The binder covers a largely nonpolar surface of a bacterial pyridoxamine 5'-phosphate oxidase family protein, formed by a helix, the loop after it and neighbouring strands.

Target: MQQKILSFLQSQHFMAIATVSPENKPQVATMLYVIDQDFNIYFATHSSARKATNIAQNNAVALVIWEHNNLSIQIEGVADAVTNPQELQTTLQKLADAASGVPNFYPPVLRMPGQDYALFKVATQTCRYIDLKDENMKGYSAVVNEIKF

Starting binder: SEFDPENLSPANRAIVEQLDRSFRRIVKANPALLKALAESVGLKKEKDKKNPRLVLRRLMEQAKAESGDPNIPVSSVSQQVLLQVLASFDPQ

Folding the sequences together gives this model.
């Protein structure tokens, strides 16, 4: 099952990620992501973006990745900026490959000049999933499955 | 331009060629992104805005200028440009 979940997450391109504001309010955004073999999830954003400033003050994040009529994956973890140059190089290339497979994603919002950009790594702590093709989920009698890391 | 292949060491040329391949694939899939990036570096002519190599060259020059370091490694310029391009998939 964990390999099925990983294969699904590797096949998807977008997540909805939630961060916590300084006022303890949830905020959510759609992000292009990649995942590694250890369930670390990576995304790039502006350092001045709300999600980046939220993570700097409270690094707890939650995210969902789903496919209609198939799987819904809920992940909780902690986010930190990637500073290691080799991890940056490798991950940016993976993210570039993912981006090249996504036609006509969002109109870009560019900030100029004085831009500062960061790559974030979410270290997954828990992964909960609902298999929407599983007949045992009918009537909502079955429980959410959970993987702890 | 210092980022033209003839002006680069073999190691730096490989970095720029990889960036160029990644950039062209991304903007081929996302033409609106190419236009927005072209405008962000001040290109005016439509033919120039549709030229990924010209746009990428200007992005690299801009990243170097914004660094404030005339000796910034090409690898660092490449990472900054790729970060900028990939952060553009963020609506906010």
């Amino acid at each position: 099952m964990q390999q099925k979940i990983l294969s699904f997450l590797q096949s998807q391109h977008f997540m909805a990620i939630a961060t916590v504001s300084p006022e303890n309010k949830p905020q959510v955004a759609t992000m292009l992501y990649v995942i590694d073999q250890d369930f670390n999830i990576y995304f790039a954003t502006h350092s001045s973006a709300r999600k980046a400033t939220n993570i700097a003050q409270n690094n707890a994040v939650a995210l969902v990745i789903w496919e209609h009529n198939n799987l819904s994956i809920q992940i909780e973890g902690v986010a930190d900026a990637v500073t290691n140059p080799q991890e940056l190089q490798t991950t940016l290339q993976k993210l570039a490959d993912a981006a090249s497979g996504v036609p006509n994603f969002y109109p870009p919002v560019l900030r100029m000049p004085g831009q500062d950009y960061a790559l974030f790594k979410v270290a997954t702590q828990t992964c909960r999933y609902i298999d929407l093709k599983d007949e045992n989920m009918k009537g909502y009698s079955a429980v959410v499955n959970e993987i702890k890391f | 331009s210092e980022f033209d292949p003839e002006n680069l060491s073999p190691a730096n040329r490989a970095i720029v060629e990889q960036l160029d391949r990644s950039f062209r694939r991304i903007v081929k899939a996302n033409p609106a992104l190419l236009k927005a990036l072209a405008e962000s570096v001040g290109l005016k002519k439509e033919k120039d805005k549709k030229n990924p190599r010209l746009v990428l060259r200007r992005l690299m020059e801009q990243a170097k200028a914004e660094s404030g370091d005339p000796n910034i490694p090409v690898s660092s310029v490449s990472q900054q440009v790729l970060l900028q391009v990939l952060a553009s998939f963020d609506p906010q």

All structures and effects here come from computational prediction, not measurement. Edits are always in the binder, and each mutant is built from and compared with the best design so far.

Problem: What does N30H do in the loop after the binder's first helix?

Solution: Predicted binding is about unchanged, and the edit is not kept. Asn30 hydrogen-bonds to the target backbone at Val102, Asn104 and Phe105. Histidine bonds at Ala99, Val102 and Asn104 and touches Pro103, so it seems able to fill the same polar role.

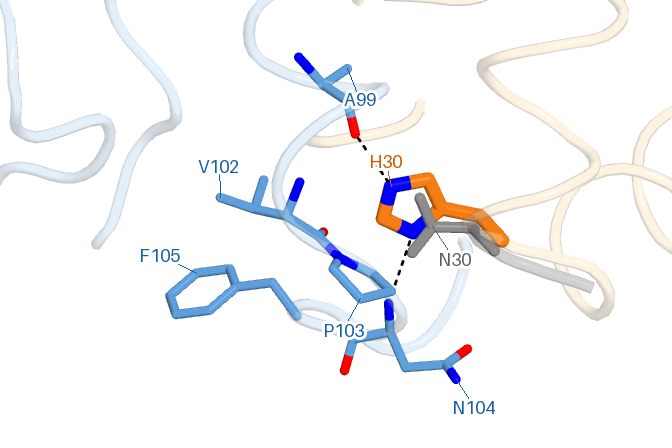
N30H near target Ala99, Val102 and Asn104, with the old side chain gray, the new one orange and target residues blue. Only one of the repeated predictions is pictured each time, with dashes for its possible hydrogen bonds; the text follows the consensus of the predictions, so the two can differ.

Problem: How do Q62I in helix 4 and A87M in helix 5 fare?

Solution: The calculation strongly disfavors them and cannot place the binder reliably. Binder Gln62 has no steady contact, while Ala87 sits against target Thr45 and Tyr117. Methionine may be too long there, though neither edit is tried alone.

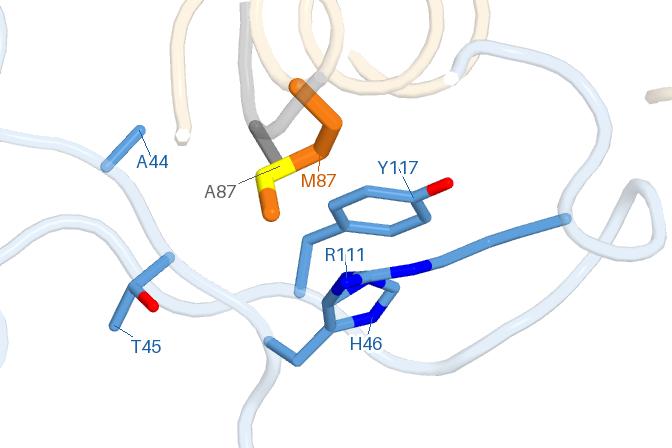
A87M near target Thr45 and Tyr117.

Problem: What follows from L86Y and F89L in helix 5?

Solution: Predicted binding is much weaker, with no trustworthy docked structure. Binder Leu86 originally rests on target Leu92, Leu95 and Ala96, and Phe89 on Leu32, Ala99 and Phe105. A bulky, polar-tipped tyrosine may fit that greasy surface poorly.

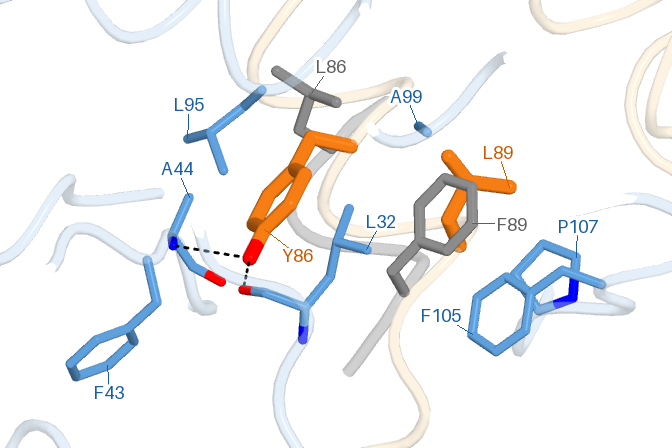
L86Y and F89L near target Leu32, Leu95 and Phe105.

Problem: What about Q79S, earlier in helix 5?

Solution: The mutant is predicted to bind about equally well and is not adopted. Glutamine lies against target Leu92, whereas serine only grazes it and Gln89. The original contact apparently contributes little.

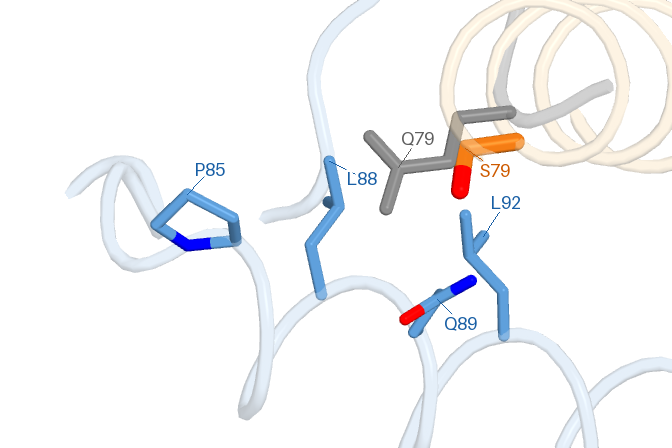
Q79S near target Gln89 and Leu92.

Problem: What happens with A87I and, in the binder's tail, D90F?

Solution: This mutant is predicted to bind far worse. Ile87 adds contact with target Ala44 and His46, and Phe90 reaches Phe14, Leu32 and Phe105. However, Asp90's hydrogen bond to target Thr45 and salt bridge to Lys51 disappear. That loss, or crowding at 87, may outweigh the added packing.

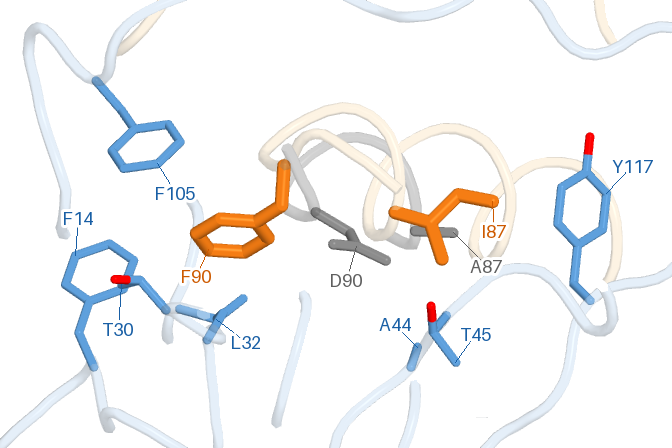
D90F and A87I near target Phe14, Thr45 and Tyr117.

Problem: How does helix 5 respond to Q79N and L82I?

Solution: The pair is disfavored by the calculation. Both residues still touch target Leu92, and Ile82 adds Ala96, but binder Leu86 loses Ala96 and Phe89 loses Leu32. Isoleucine's branching near the backbone may shift how the helix sits.

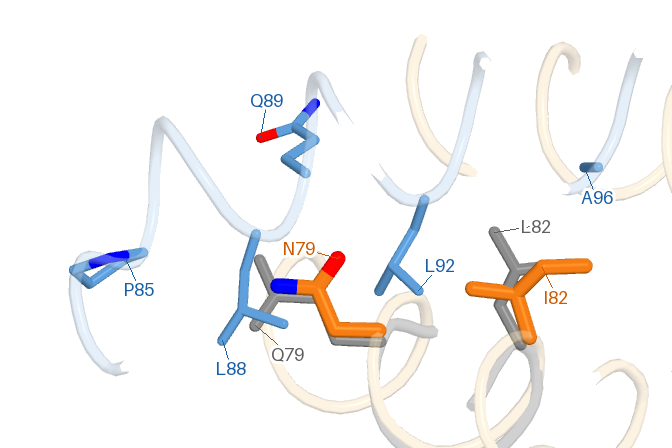
Q79N and L82I near target Leu92 and Ala96.

Problem: What do P91V and Q92H do at the binder's end?

Solution: Predicted binding hardly moves, so neither is retained. Position 91 trades target Tyr106 for Thr30 and Phe105, forming a backbone hydrogen bond with Thr30. Position 92 only brushes the target either way. This tip appears tolerant.

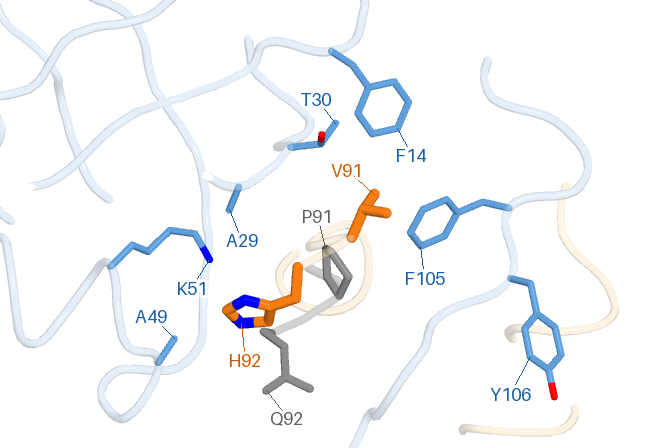
P91V and Q92H near target Thr30, Phe105 and Tyr106.

Problem: What is the effect of A32G and A36R in helix 2?

Solution: Predicted binding is weaker. Gly32 gives up alanine's faint contact with target Pro108, and Arg36 keeps Leu110 but loses Pro108. Glycine may loosen the helix, or a long charged side chain may suit this nonpolar loop poorly.

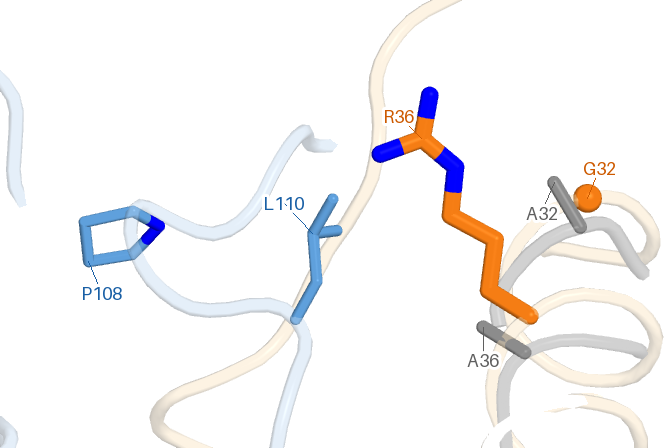
A36R and A32G near target Pro108 and Leu110.

Problem: How do S22N in helix 1 and Q79R fare?

Solution: The mutant is predicted to bind better and becomes the best design so far. Asn22 preserves serine's hydrogen bond to target Gln93 and adds packing on Ala96. Arg79 lies against target Gln89 instead of Leu92. Longer reach could help at either site, and the credit cannot be divided.

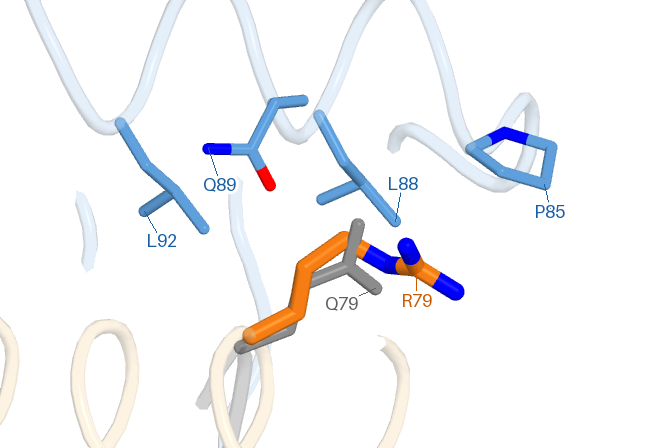
Q79R near target Gln89 and Leu92.

Problem: What follows from N22H and N30M?

Solution: Predicted binding is far weaker, and the binder's placement becomes uncertain. The asparagines hydrogen-bond to target Gln93 and the loop backbone, respectively. Methionine cannot donate such bonds from its side chain, a plausible cause, though His22 may also fit badly.

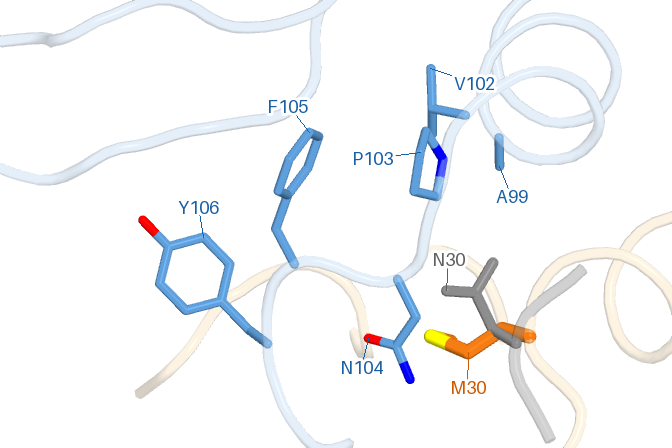
N30M near target Val102, Asn104 and Phe105.

Problem: What about L33M in helix 2 with L82V?

Solution: The calculation heavily disfavors this mutant. Met33 lacks leucine's contact with target Pro108. Val82 still touches target Leu92, but binder Leu86 slips off Leu92 and Ala96. As with isoleucine, branching at 82 may disturb neighbouring packing.

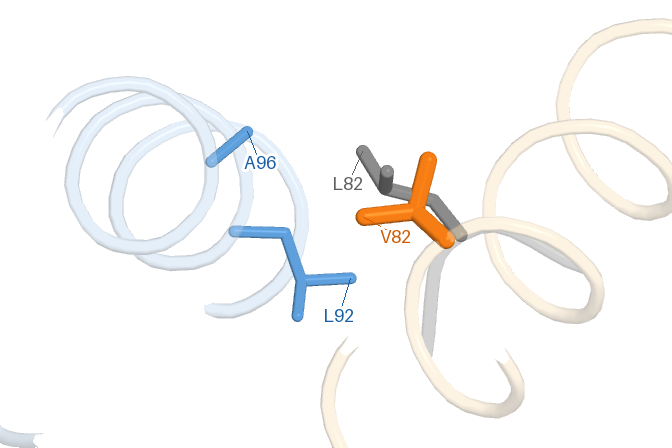
L82V near target Leu92 and Ala96.

Problem: What does Q84M do in helix 5?

Solution: Predicted binding is stronger, and the edit is carried forward. Glutamine touches and hydrogen-bonds to target Tyr117. Methionine drops that bond but lies against both Tyr117 and Arg111, while binder Gln80 bonds to Tyr117's backbone. A flexible nonpolar chain probably suits the ring and arginine's hydrocarbon stem, even though binder Leu33 and Leu86 lose some contact.

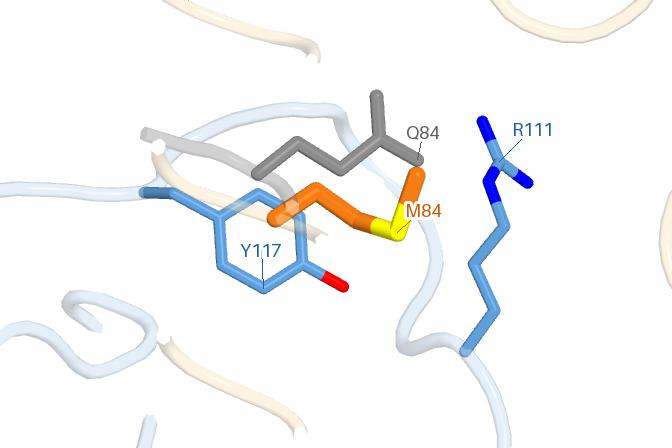
Q84M near target Arg111 and Tyr117.

Problem: How does L37F in helix 2 fare alongside F89L?

Solution: The calculation favors this mutant, making it the best design so far. Position 37 has no steady target contact before or after. Binder Leu89 keeps target Phe105 but loses Leu32 and Ala99, while binder Leu86 regains Leu92 and Ala96. The helix may settle better, though either edit could be responsible. This also makes Tyr86 the likelier problem in the earlier F89L mutant.

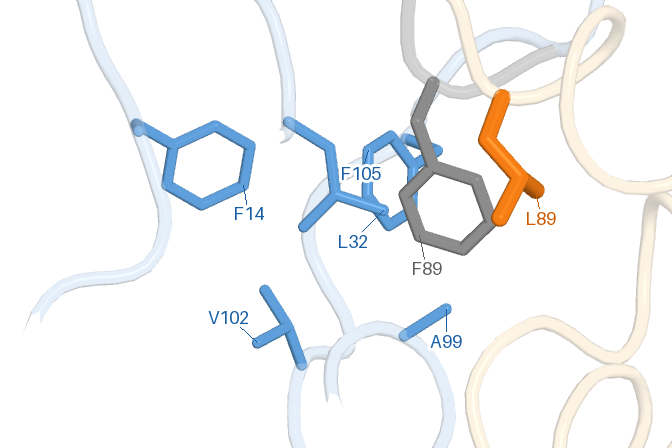
F89L near target Leu32, Ala99 and Phe105.

Problem: What happens with N30Y and R79F?

Solution: The mutant is predicted to bind much worse. Tyr30 still bonds to the target backbone, at Ala99 and Val102, but loses Pro103 and Phe105, and binder Leu89 also leaves Phe105. Phe79 touches target Leu88 and Leu92, as arginine now does. Tyrosine's bulk may disrupt the fit against the loop, but the edits are not separated.

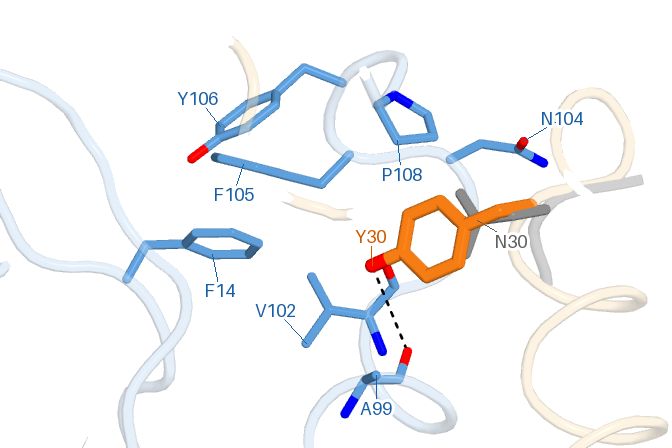
N30Y near target Ala99, Val102 and Phe105.

Problem: What is the effect of S88W in helix 5?

Solution: Predicted binding is much weaker. Serine barely reaches target Arg111, whereas tryptophan lies against Met112 and Tyr117 and hydrogen-bonds to the latter. Meanwhile binder Asn30, Arg79 and Leu86 lose contact with target Phe105, Leu88 and Ala96, respectively. The large ring may push the binder out of position.

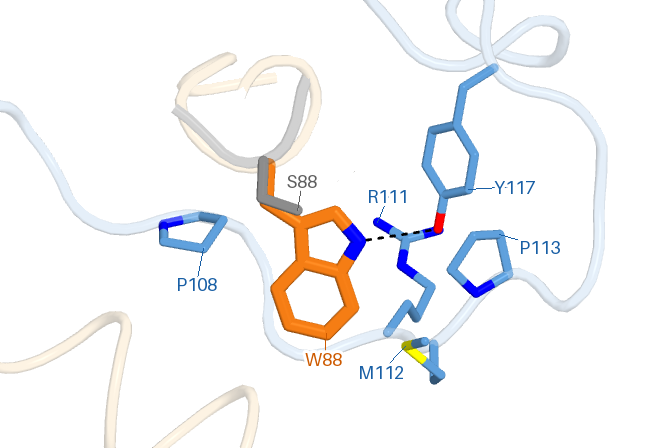
S88W near target Arg111, Met112 and Tyr117.

Problem: What comes of N30L with L83M in helix 5?

Solution: The pair is strongly disfavored by the calculation. Leu30 touches target Phe105 and Pro108 but forfeits asparagine's hydrogen bonds to the backbone. Met83 keeps target Leu92, Tyr117 and Ala118 but misses Leu119. Either loss could matter.

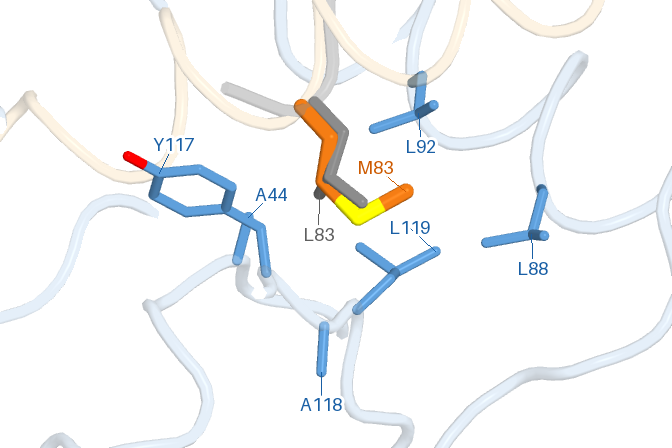
L83M near target Leu92, Tyr117 and Leu119.

Problem: How do N22I and, in helix 2, P31L fare?

Solution: This mutant is predicted to bind far worse. Ile22 cannot hydrogen-bond to target Gln93 and only skims it and Ala96. Position 31 has no steady contact either way. The lost bond is a plausible cause, although removing proline could also alter the helix's start.

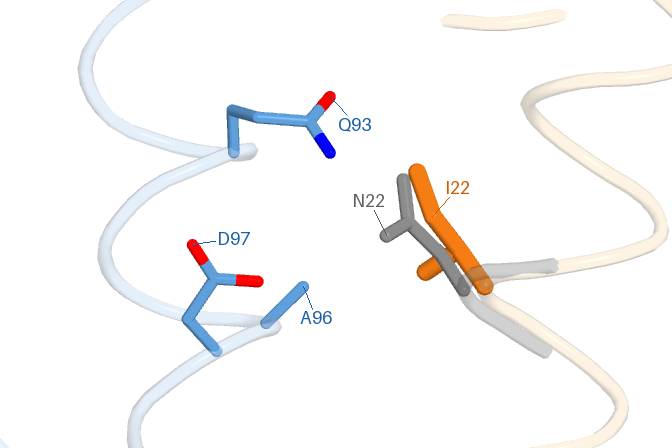
N22I near target Gln93 and Ala96.

Problem: What does L83A do?

Solution: Predicted binding is weaker. Leucine spans target Leu92, Tyr117, Ala118 and Leu119, while alanine reaches only Leu92. This probably leaves a nonpolar hollow between the target's helix and strand unfilled.

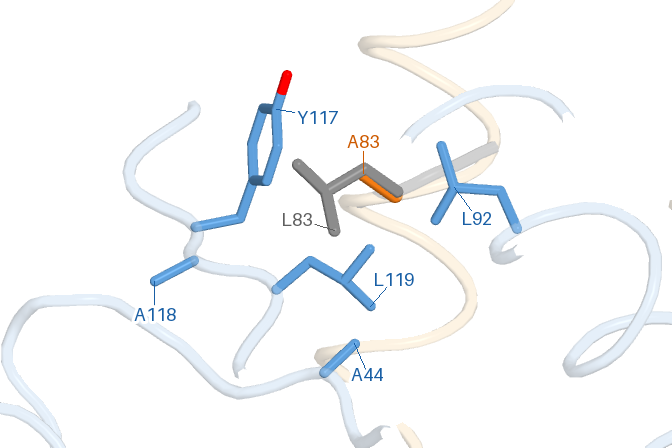
L83A near target Leu92, Tyr117, Ala118 and Leu119.

The best design overall carries S22N, L37F, Q79R, Q84M and F89L. It is predicted to bind far better than the start, with a confidently modelled interface.

Final binder: SEFDPENLSPANRAIVEQLDRNFRRIVKANPALLKAFAESVGLKKEKDKKNPRLVLRRLMEQAKAESGDPNIPVSSVSRQVLLMVLASLDPQ

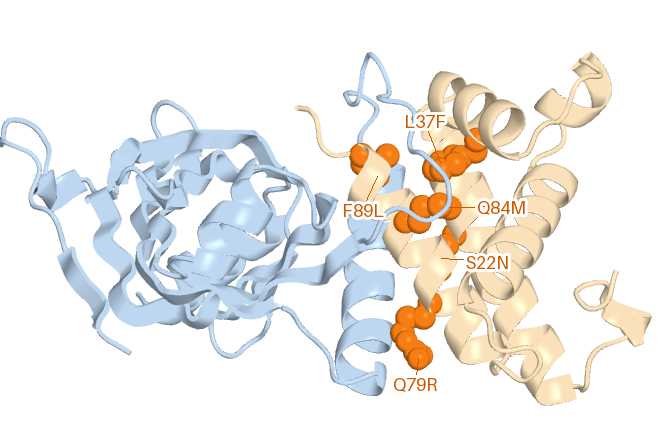
The final complex, with the target pale blue, the binder pale orange and side chains that differ from the start as orange spheres.

Against this target, the predictions favor a nonpolar face on binder helix 5. Leucines at 82, 83 and 86 gather around target Leu92, Met84 lies on Tyr117, and leucine at 89 suffices against Phe105. Single edits support leucine at 83 and methionine at 84 most directly. Positions 87 and 88 appear best kept small.

Polar partners surround that face: binder Asn22 for target Gln93, Asn30 (or possibly histidine) for the loop backbone, and Asp90 for Thr45 and Lys51. Binder Arg25 also pairs with target Asp97, though it is never varied.

The calculations disfavor tryptophan at 88 and alanine at 83. On weaker evidence from paired edits, they also argue against valine or isoleucine at 82, tyrosine at 30 or 86, and nonpolar replacements at 22, 30 or 90.